# Side-chain substitutions in a minibinder against a DUF952 protein

The binder covers a mixed surface on a DUF952 domain-containing protein from Leptolyngbyaceae. A helix bearing aromatic side chains lies on one side, strands offer hydrophobic and histidine residues, and a short acidic helix adjoins them. The binder is a helical protein of 63 residues.

Target sequence: MDVILHITSRSHWQHAQQASAYCADSLDSEGFIHCSTPNQVVWVANTFYQGQSGLVLLCIAPSQVQPELRYDEIETGERFPHIYGPLNLDAVIQVLEFEPDTAGRFVLPGAIAFSRVQTFKLISSRS

Starting binder sequence: NEEKFENAYPAARVYLYEGRKYGRSEKIRKASDEELIRRFMKRYGKNFGISVEEFLELWKERQ

Structure prediction before any mutation:
Amino acid sequence: MDVILHITSRSHWQHAQQASAYCADSLDSEGFIHCSTPNQVVWVANTFYQGQSGLVLLCIAPSQVQPELRYDEIETGERFPHIYGPLNLDAVIQVLEFEPDTAGRFVLPGAIAFSRVQTFKLISSRS
Amino acid sequence: NEEKFENAYPAARVYLYEGRKYGRSEKIRKASDEELIRRFMKRYGKNFGISVEEFLELWKERQ
Repeated sequence: MDVILHITSRSHWQHAQQASAYCADSLDSEGFIHCSTPNQVVWVANTFYQGQSGLVLLCIAPSQVQPELRYDEIETGERFPHIYGPLNLDAVIQVLEFEPDTAGRFVLPGAIAFSRVQTFKLISSRS
Repeated sequence: NEEKFENAYPAARVYLYEGRKYGRSEKIRKASDEELIRRFMKRYGKNFGISVEEFLELWKERQ
């Protein structure tokens, strides 16, 4: 339920599975792995990854992340999850294909959106 | 090219802010706008359709 998301290439994820940990390029250059909540990920995708194919979405259980996980405030005051170290693979609970539509835009994958919609519908039908 | 710059500008702002505030090395935290923008464009820039030099020119004008 409480998941964080990371956008990366299919090939980079496949490489990580052979290496026993996932190390985003940002880990070497900036010192942390960029992540998003479900409410943030579409904006990130459309802002940083416009039109890119061959991406996957790593669904990460925050409670299973071994390196330090911080929710760091950006310039707007919004907080984004950052993982300060190599990501242990067993924290990745699902991997979803993450492809743009024909206009080059991303939407929240059905697996995540469906889960949130089902929760909302259950609550609404009780009231 | 101005439309392409506007498309990438929010991402560049986030990248520079995060590097300066949360970057693990002093090199990143104290890097110039130009250095950070070159890093940003190397990582994210291939699909924006604007050269790093054009992006830098417009960035400097915006500041």

All structures and effects on binding described here come from computational prediction, and none has been measured. Each candidate carries substitutions in the binder and is compared with the parent, the best design up to that point. Residues belong to the binder unless assigned to the target.

## 1. Position 48

Glutamate in place of Phe48, in helix 3, is predicted to impair binding severely. The parent's ring packs against target Gln50, whereas the candidate has no reliable docked arrangement. Exchanging a broad nonpolar surface for a charge probably suits this spot poorly.

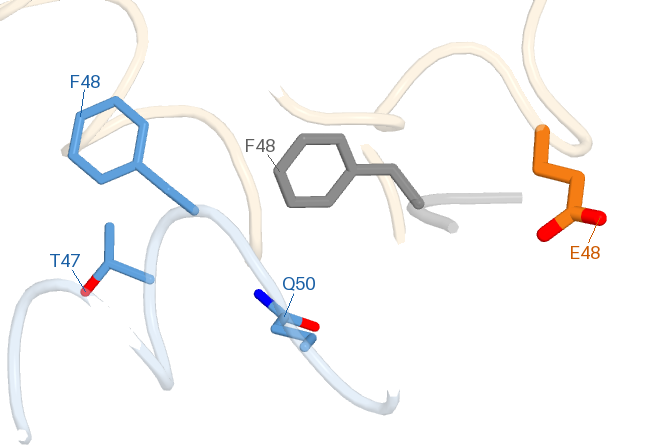
Glu48 overlaid on the parent's pose near target Thr47, Phe48 and Gln50, with the old side chain gray, the new one orange and target residues blue. Throughout, dashed lines are the polar contacts of just the one model drawn; the text counts only contacts that most of the models share.

## 2. Positions 17, 22, 40 and 48

Phenylalanine in place of Tyr17, tryptophan in place of Tyr22, threonine in place of Phe40 and leucine in place of Phe48 give a far poorer predicted binder. In the parent, Tyr17 rests on target Ile74 and Glu75. Tyr22, also in helix 1, lies against target Phe32, Asp72 and Glu73 and hydrogen-bonds to the backbone of the last. Phe40, in helix 3, meets target Phe48. With four aromatic residues altered and the resulting pose uncertain, no single cause can be identified.

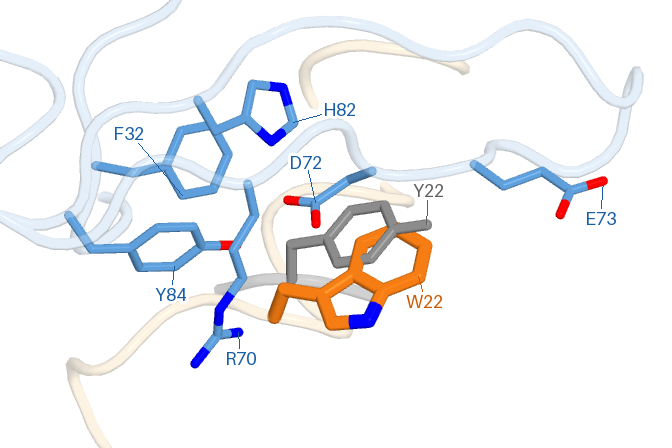
Tryptophan in place of Tyr22, with target Phe32, Asp72 and Glu73 among the residues drawn.

## 3. Position 11

With isoleucine in place of Ala11, the candidate ranks much lower. This helix 1 alanine sits against target Thr47 and Phe48. The variant cannot be placed with confidence, which suggests that the space accepts a methyl group but not a larger, branched side chain.

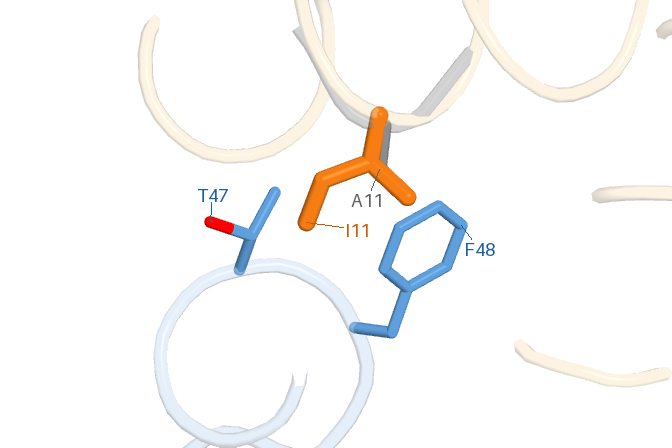
Isoleucine in place of Ala11, overlaid on the parent's pose beside target Thr47 and Phe48.

## 4. Positions 15, 17, 18 and 24

This candidate has arginine in place of Tyr15, tryptophan in place of Tyr17, leucine in place of Glu18 and valine in place of Arg24. Predicted binding falls sharply. In the parent's first helix, Tyr15 hydrogen-bonds to target Glu30, and Glu18 to target His34 and His82. Arg24, in the following loop, packs against target Gly31 and Tyr84. Leucine cannot make the histidine hydrogen bonds, but without a dependable pose its share of the loss is unknown.

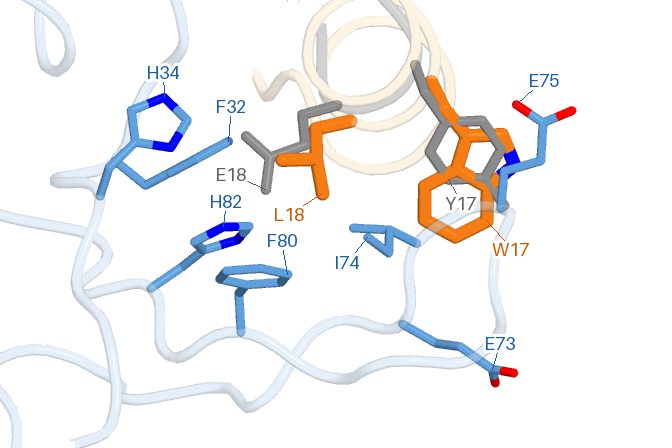
Leucine in place of Glu18 and tryptophan in place of Tyr17, near target His34, Ile74, Glu75 and His82.

## 5. Position 43

Serine in place of Arg43, in helix 3, is predicted to impair binding. Arginine lies against target Ser26 and forms a salt bridge with target Glu30, while serine only grazes target Ser29. Target Glu30 also loses its bond to Tyr15 and ends up near the like-charged Glu18. Although Asn47 gains a hydrogen bond to target Gln52, the acidic patch appears to need its positive partner.

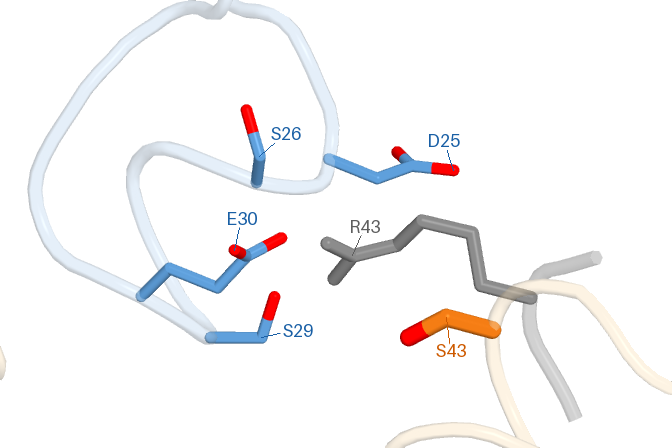
Serine in place of Arg43, with target Asp25, Ser26, Ser29 and Glu30.

## 6. Positions 18 and 44

Glutamine in place of Glu18, together with leucine in place of Tyr44, ranks far below the parent. Glutamine retains the length of glutamate but removes the charge facing the two target histidines. Leucine removes a helix 3 ring that packs on target Phe48 and Tyr49. Either could explain why no convincing complex emerges.

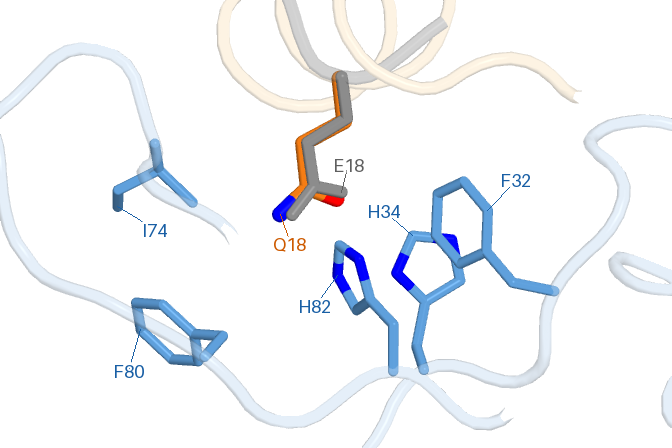
Glutamine in place of Glu18, near target His34, Ile74 and His82.

## 7. Positions 11, 28, 43 and 44

Isoleucine in place of Ala11, leucine in place of Ile28, lysine in place of Arg43 and histidine in place of Tyr44 are predicted to impair binding greatly. The pose is again unreliable. Ile28, in helix 2, only brushes target Ser29 in the parent, while lysine and histidine shorten side chains that make substantial contacts. Because Ile11 alone causes a large loss, little can be learned about the other three.

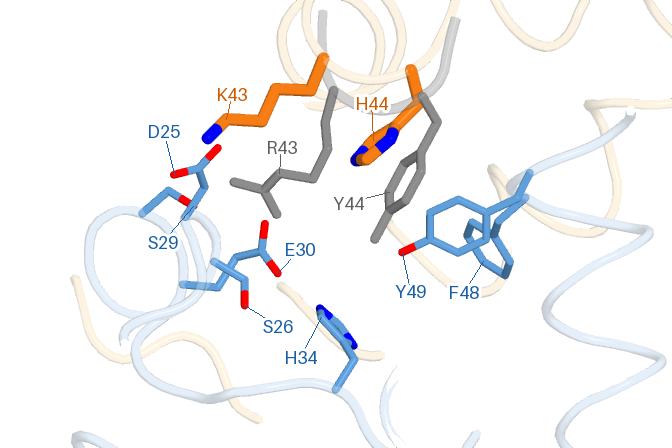
Lysine in place of Arg43 and histidine in place of Tyr44, overlaid on the parent's pose near target Glu30, Phe48 and Tyr49.

## 8. Position 10

Leucine in place of Pro10, in helix 1, is predicted to improve binding. Proline scarcely reaches target Trp43 and Thr47, whereas leucine packs against the tryptophan, and Val14 gains contact with target Ile74. The benefit plausibly comes from covering the indole ring, and leucine also suits a helix better than proline does. This candidate becomes the parent.

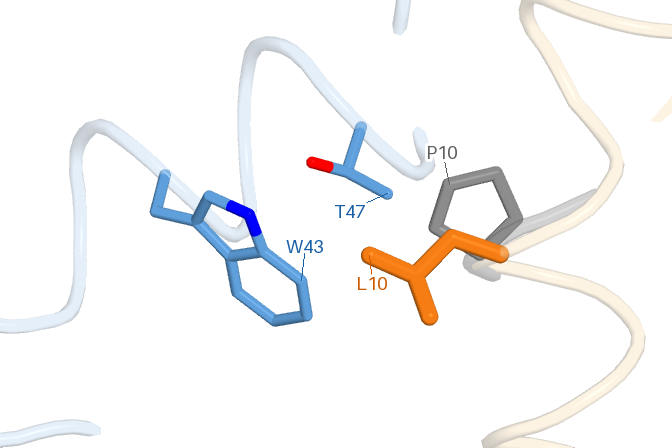
Leucine in place of Pro10, beside target Trp43 and Thr47.

## 9. Positions 14 and 15

Leucine in place of Val14 and phenylalanine in place of Tyr15 make a better predicted binder. In helix 1, valine contacts target Phe48 and Ile74, while the longer leucine spans target Trp43 and Phe48. Phe15 still lies against target Glu30 but lacks the hydroxyl that bonded to it. Added aromatic packing may outweigh that loss, although the two effects are not separated. Both substitutions are carried forward.

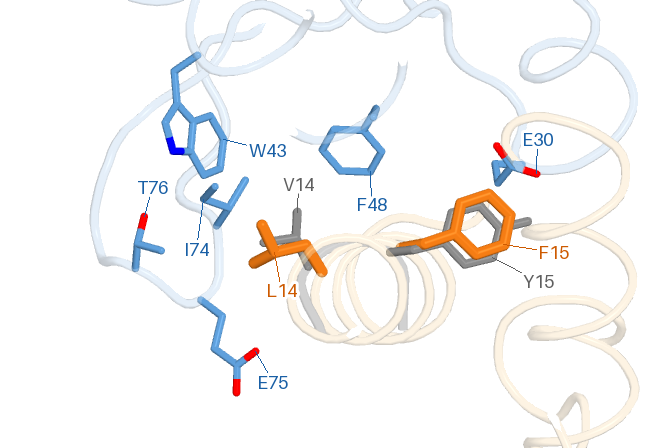
Leucine in place of Val14 and phenylalanine in place of Tyr15, near target Glu30, Trp43, Phe48 and Ile74.

## 10. Position 46

The candidate with glutamate in place of Lys46 ranks lower. This helix 3 lysine makes only a glancing contact with target Gln52, and glutamate makes no consistent contact. So small a difference does not explain the result, though added negative charge near an acidic target may contribute.

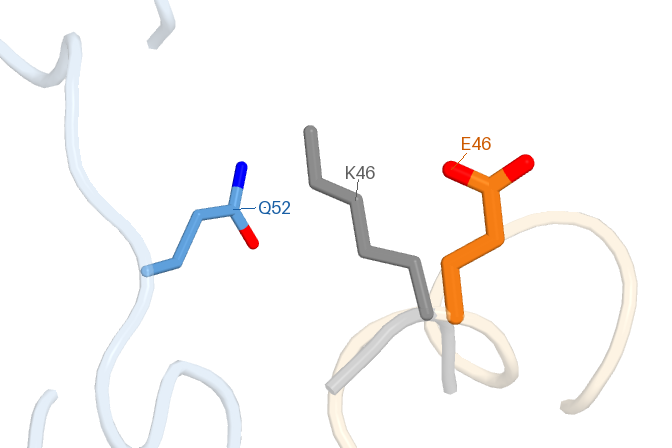
Glutamate in place of Lys46, with target Gln52.

## 11. Position 24

Lysine in place of Arg24 yields a poorer predicted binder. The loop's backbone hydrogen bond shifts from target Glu30 to target Ser29. Lysine packs on target Glu30 and Gly31 but gives up arginine's contact with target Tyr84. The charge is conserved, so altered loop placement or packing is the likelier cause.

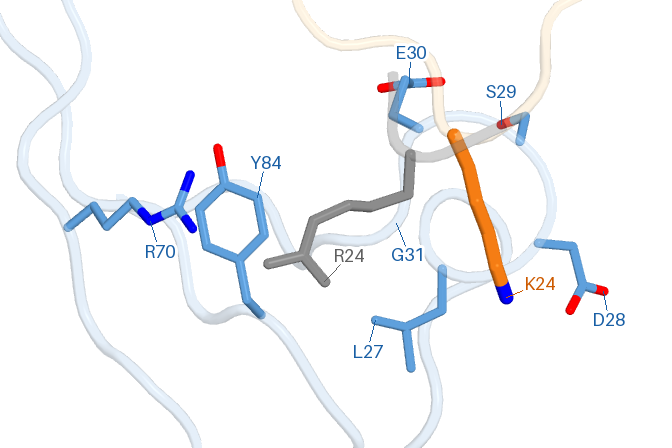
Lysine in place of Arg24, near target Ser29, Glu30, Gly31 and Tyr84.

## 12. Position 43

Glutamate in place of Arg43 is predicted to impair binding markedly. In the current parent, arginine hydrogen-bonds to target Ser29 as well as pairing with target Glu30. The substitution puts a negative charge beside that glutamate, and a new bond from Arg39 to the backbone of target Ser29 does not compensate. Together with the serine result, this suggests that removing the positive charge is costly and reversing it more so.

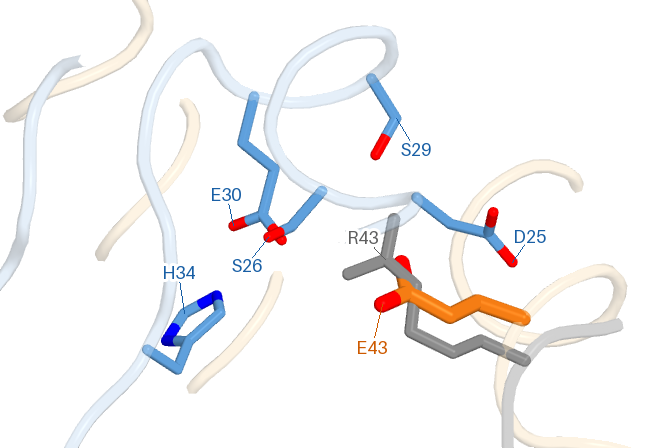
Glutamate in place of Arg43, with target Asp25, Ser26, Ser29, Glu30 and His34.

## 13. Positions 21, 40, 43 and 48

Proline in place of Lys21, tyrosine in place of Phe40, isoleucine in place of Arg43 and methionine in place of Phe48 rank far lower, with no trustworthy pose. In the parent, Lys21 and Phe48 make only marginal contacts, with target Glu73 and Phe48 respectively. Losing the Arg43 salt bridge is a likely contributor, but proline could also distort helix 1, and Tyr40 adds a hydroxyl at a nonpolar contact.

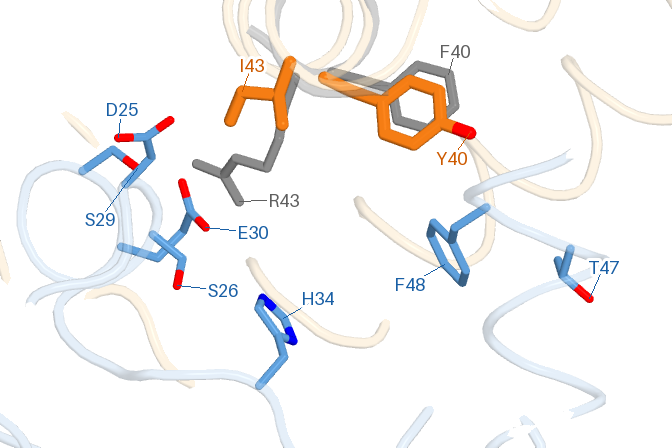
Isoleucine in place of Arg43 and tyrosine in place of Phe40, overlaid on the parent's pose near target Glu30 and Phe48.

## 14. Positions 18 and 24

Combining aspartate in place of Glu18 with lysine in place of Arg24 gives a poorer predicted binder. The shorter acid loses the bonds to target His34 and His82 and sits near the like-charged target Glu30. Lys24 shifts the loop's backbone bond as before. Since lysine alone also ranks lower, the cost of aspartate is uncertain.

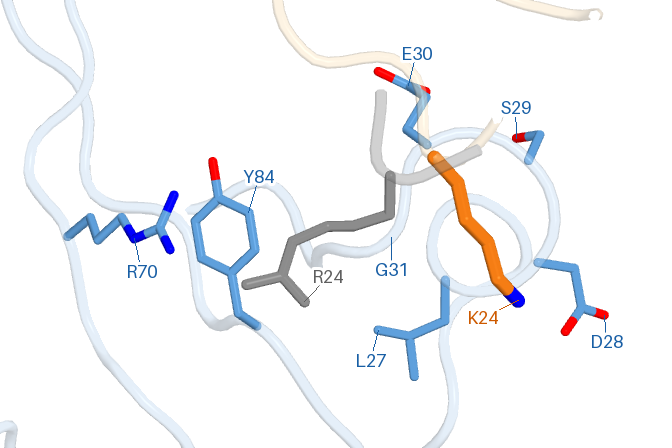
Lysine in place of Arg24, with target Ser29, Glu30, Gly31 and Tyr84 among the residues drawn.

## 15. Positions 16, 19, 24 and 48

Isoleucine in place of Leu16, asparagine in place of Gly19, lysine in place of Arg24 and tyrosine in place of Phe48 are predicted to improve binding. In helix 1, position 16 has no consistent target contact in either design, while Asn19 hydrogen-bonds to target Glu30, which glycine hardly reaches. Lys24 now preserves the backbone bond to target Glu30 and adds a bond to the backbone of target Asp28. Tyr48 bonds to the backbone of target Thr47.

Elsewhere, Glu3 gains a salt bridge with target Arg105 and Asn7 engages target Asn46 and Thr47, while Phe15 and Ile28 lose contacts. The added polar pairing may explain the gain, but no substitution is isolated, and the effect of Lys24 seems to depend on its surroundings. All four pass into the new parent.

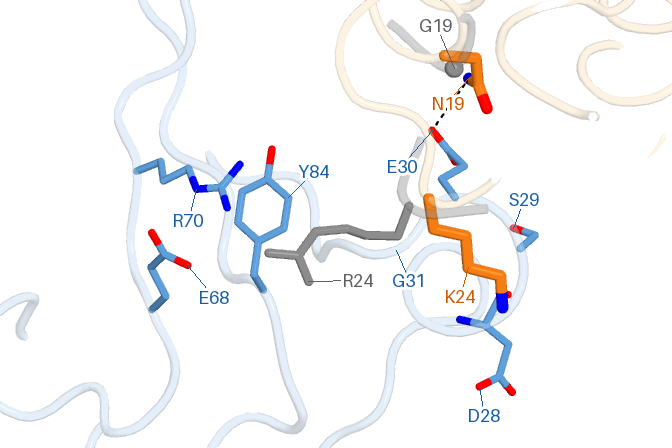
Lysine in place of Arg24 and asparagine in place of Gly19, near target Asp28, Glu30 and Gly31.

## 16. Position 14

With isoleucine in place of Leu14, the design ranks lower. Both isomers pack on target Trp43, Phe48 and Ile74, so the local contacts do not explain the difference. However, Glu3 loses its salt bridge and Asn7 its contacts with target Asn46 and Thr47. Branching near the backbone, a feature shared with the earlier valine, may change how helix 1 settles.

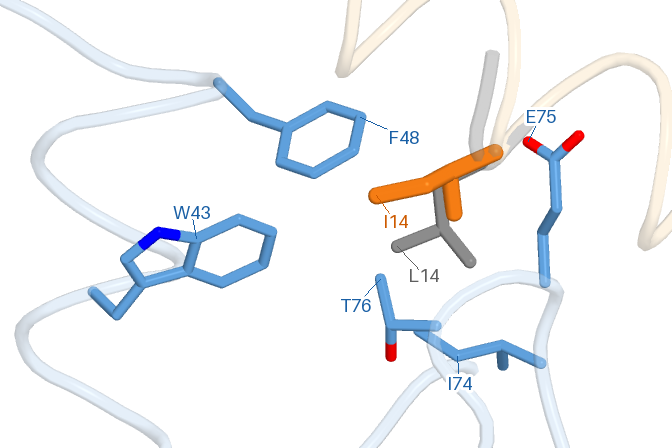
Isoleucine in place of Leu14, near target Trp43, Phe48 and Ile74.

## The final design

Candidate 15 is the best overall. It ranks far above the starting binder and has a confidently predicted interface, carrying Leu10, Leu14, Phe15, Ile16, Asn19, Lys24 and Tyr48.

Final binder sequence: NEEKFENAYLAARLFIYENRKYGKSEKIRKASDEELIRRFMKRYGKNYGISVEEFLELWKERQ

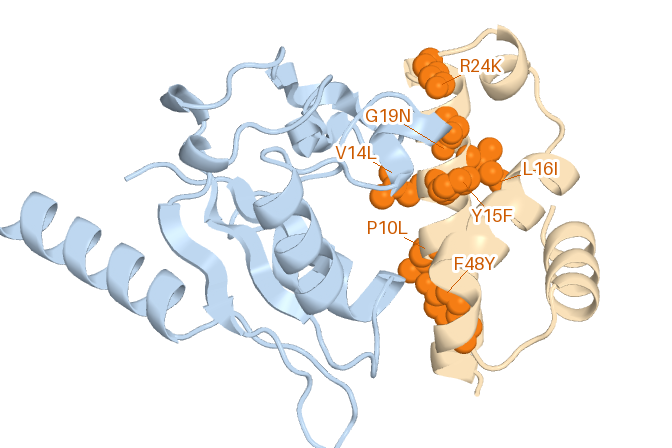
The final complex, with the target pale blue, the binder pale orange and side chains that differ from the start as orange spheres.

## What the predictions favor

Against target Trp43 and Phe48, the predictions favor leucines at binder positions 10 and 14, with a small alanine at 11. At the acidic patch they favor Arg43, paired with target Glu30. Glu18, reaching both target histidines, and the rings of Tyr17, Tyr22, Phe40 and Tyr44 also carry the modelled interface, although these were changed only in combinations. The best design adds hydrogen bonds through Asn19, Lys24 and an aromatic Tyr48, which are supported only as a group.

The predictions disfavor isoleucine at 11 or 14, loss of the positive charge at 43, glutamate at 43, 46 or 48, and lysine at 24 as a lone substitution.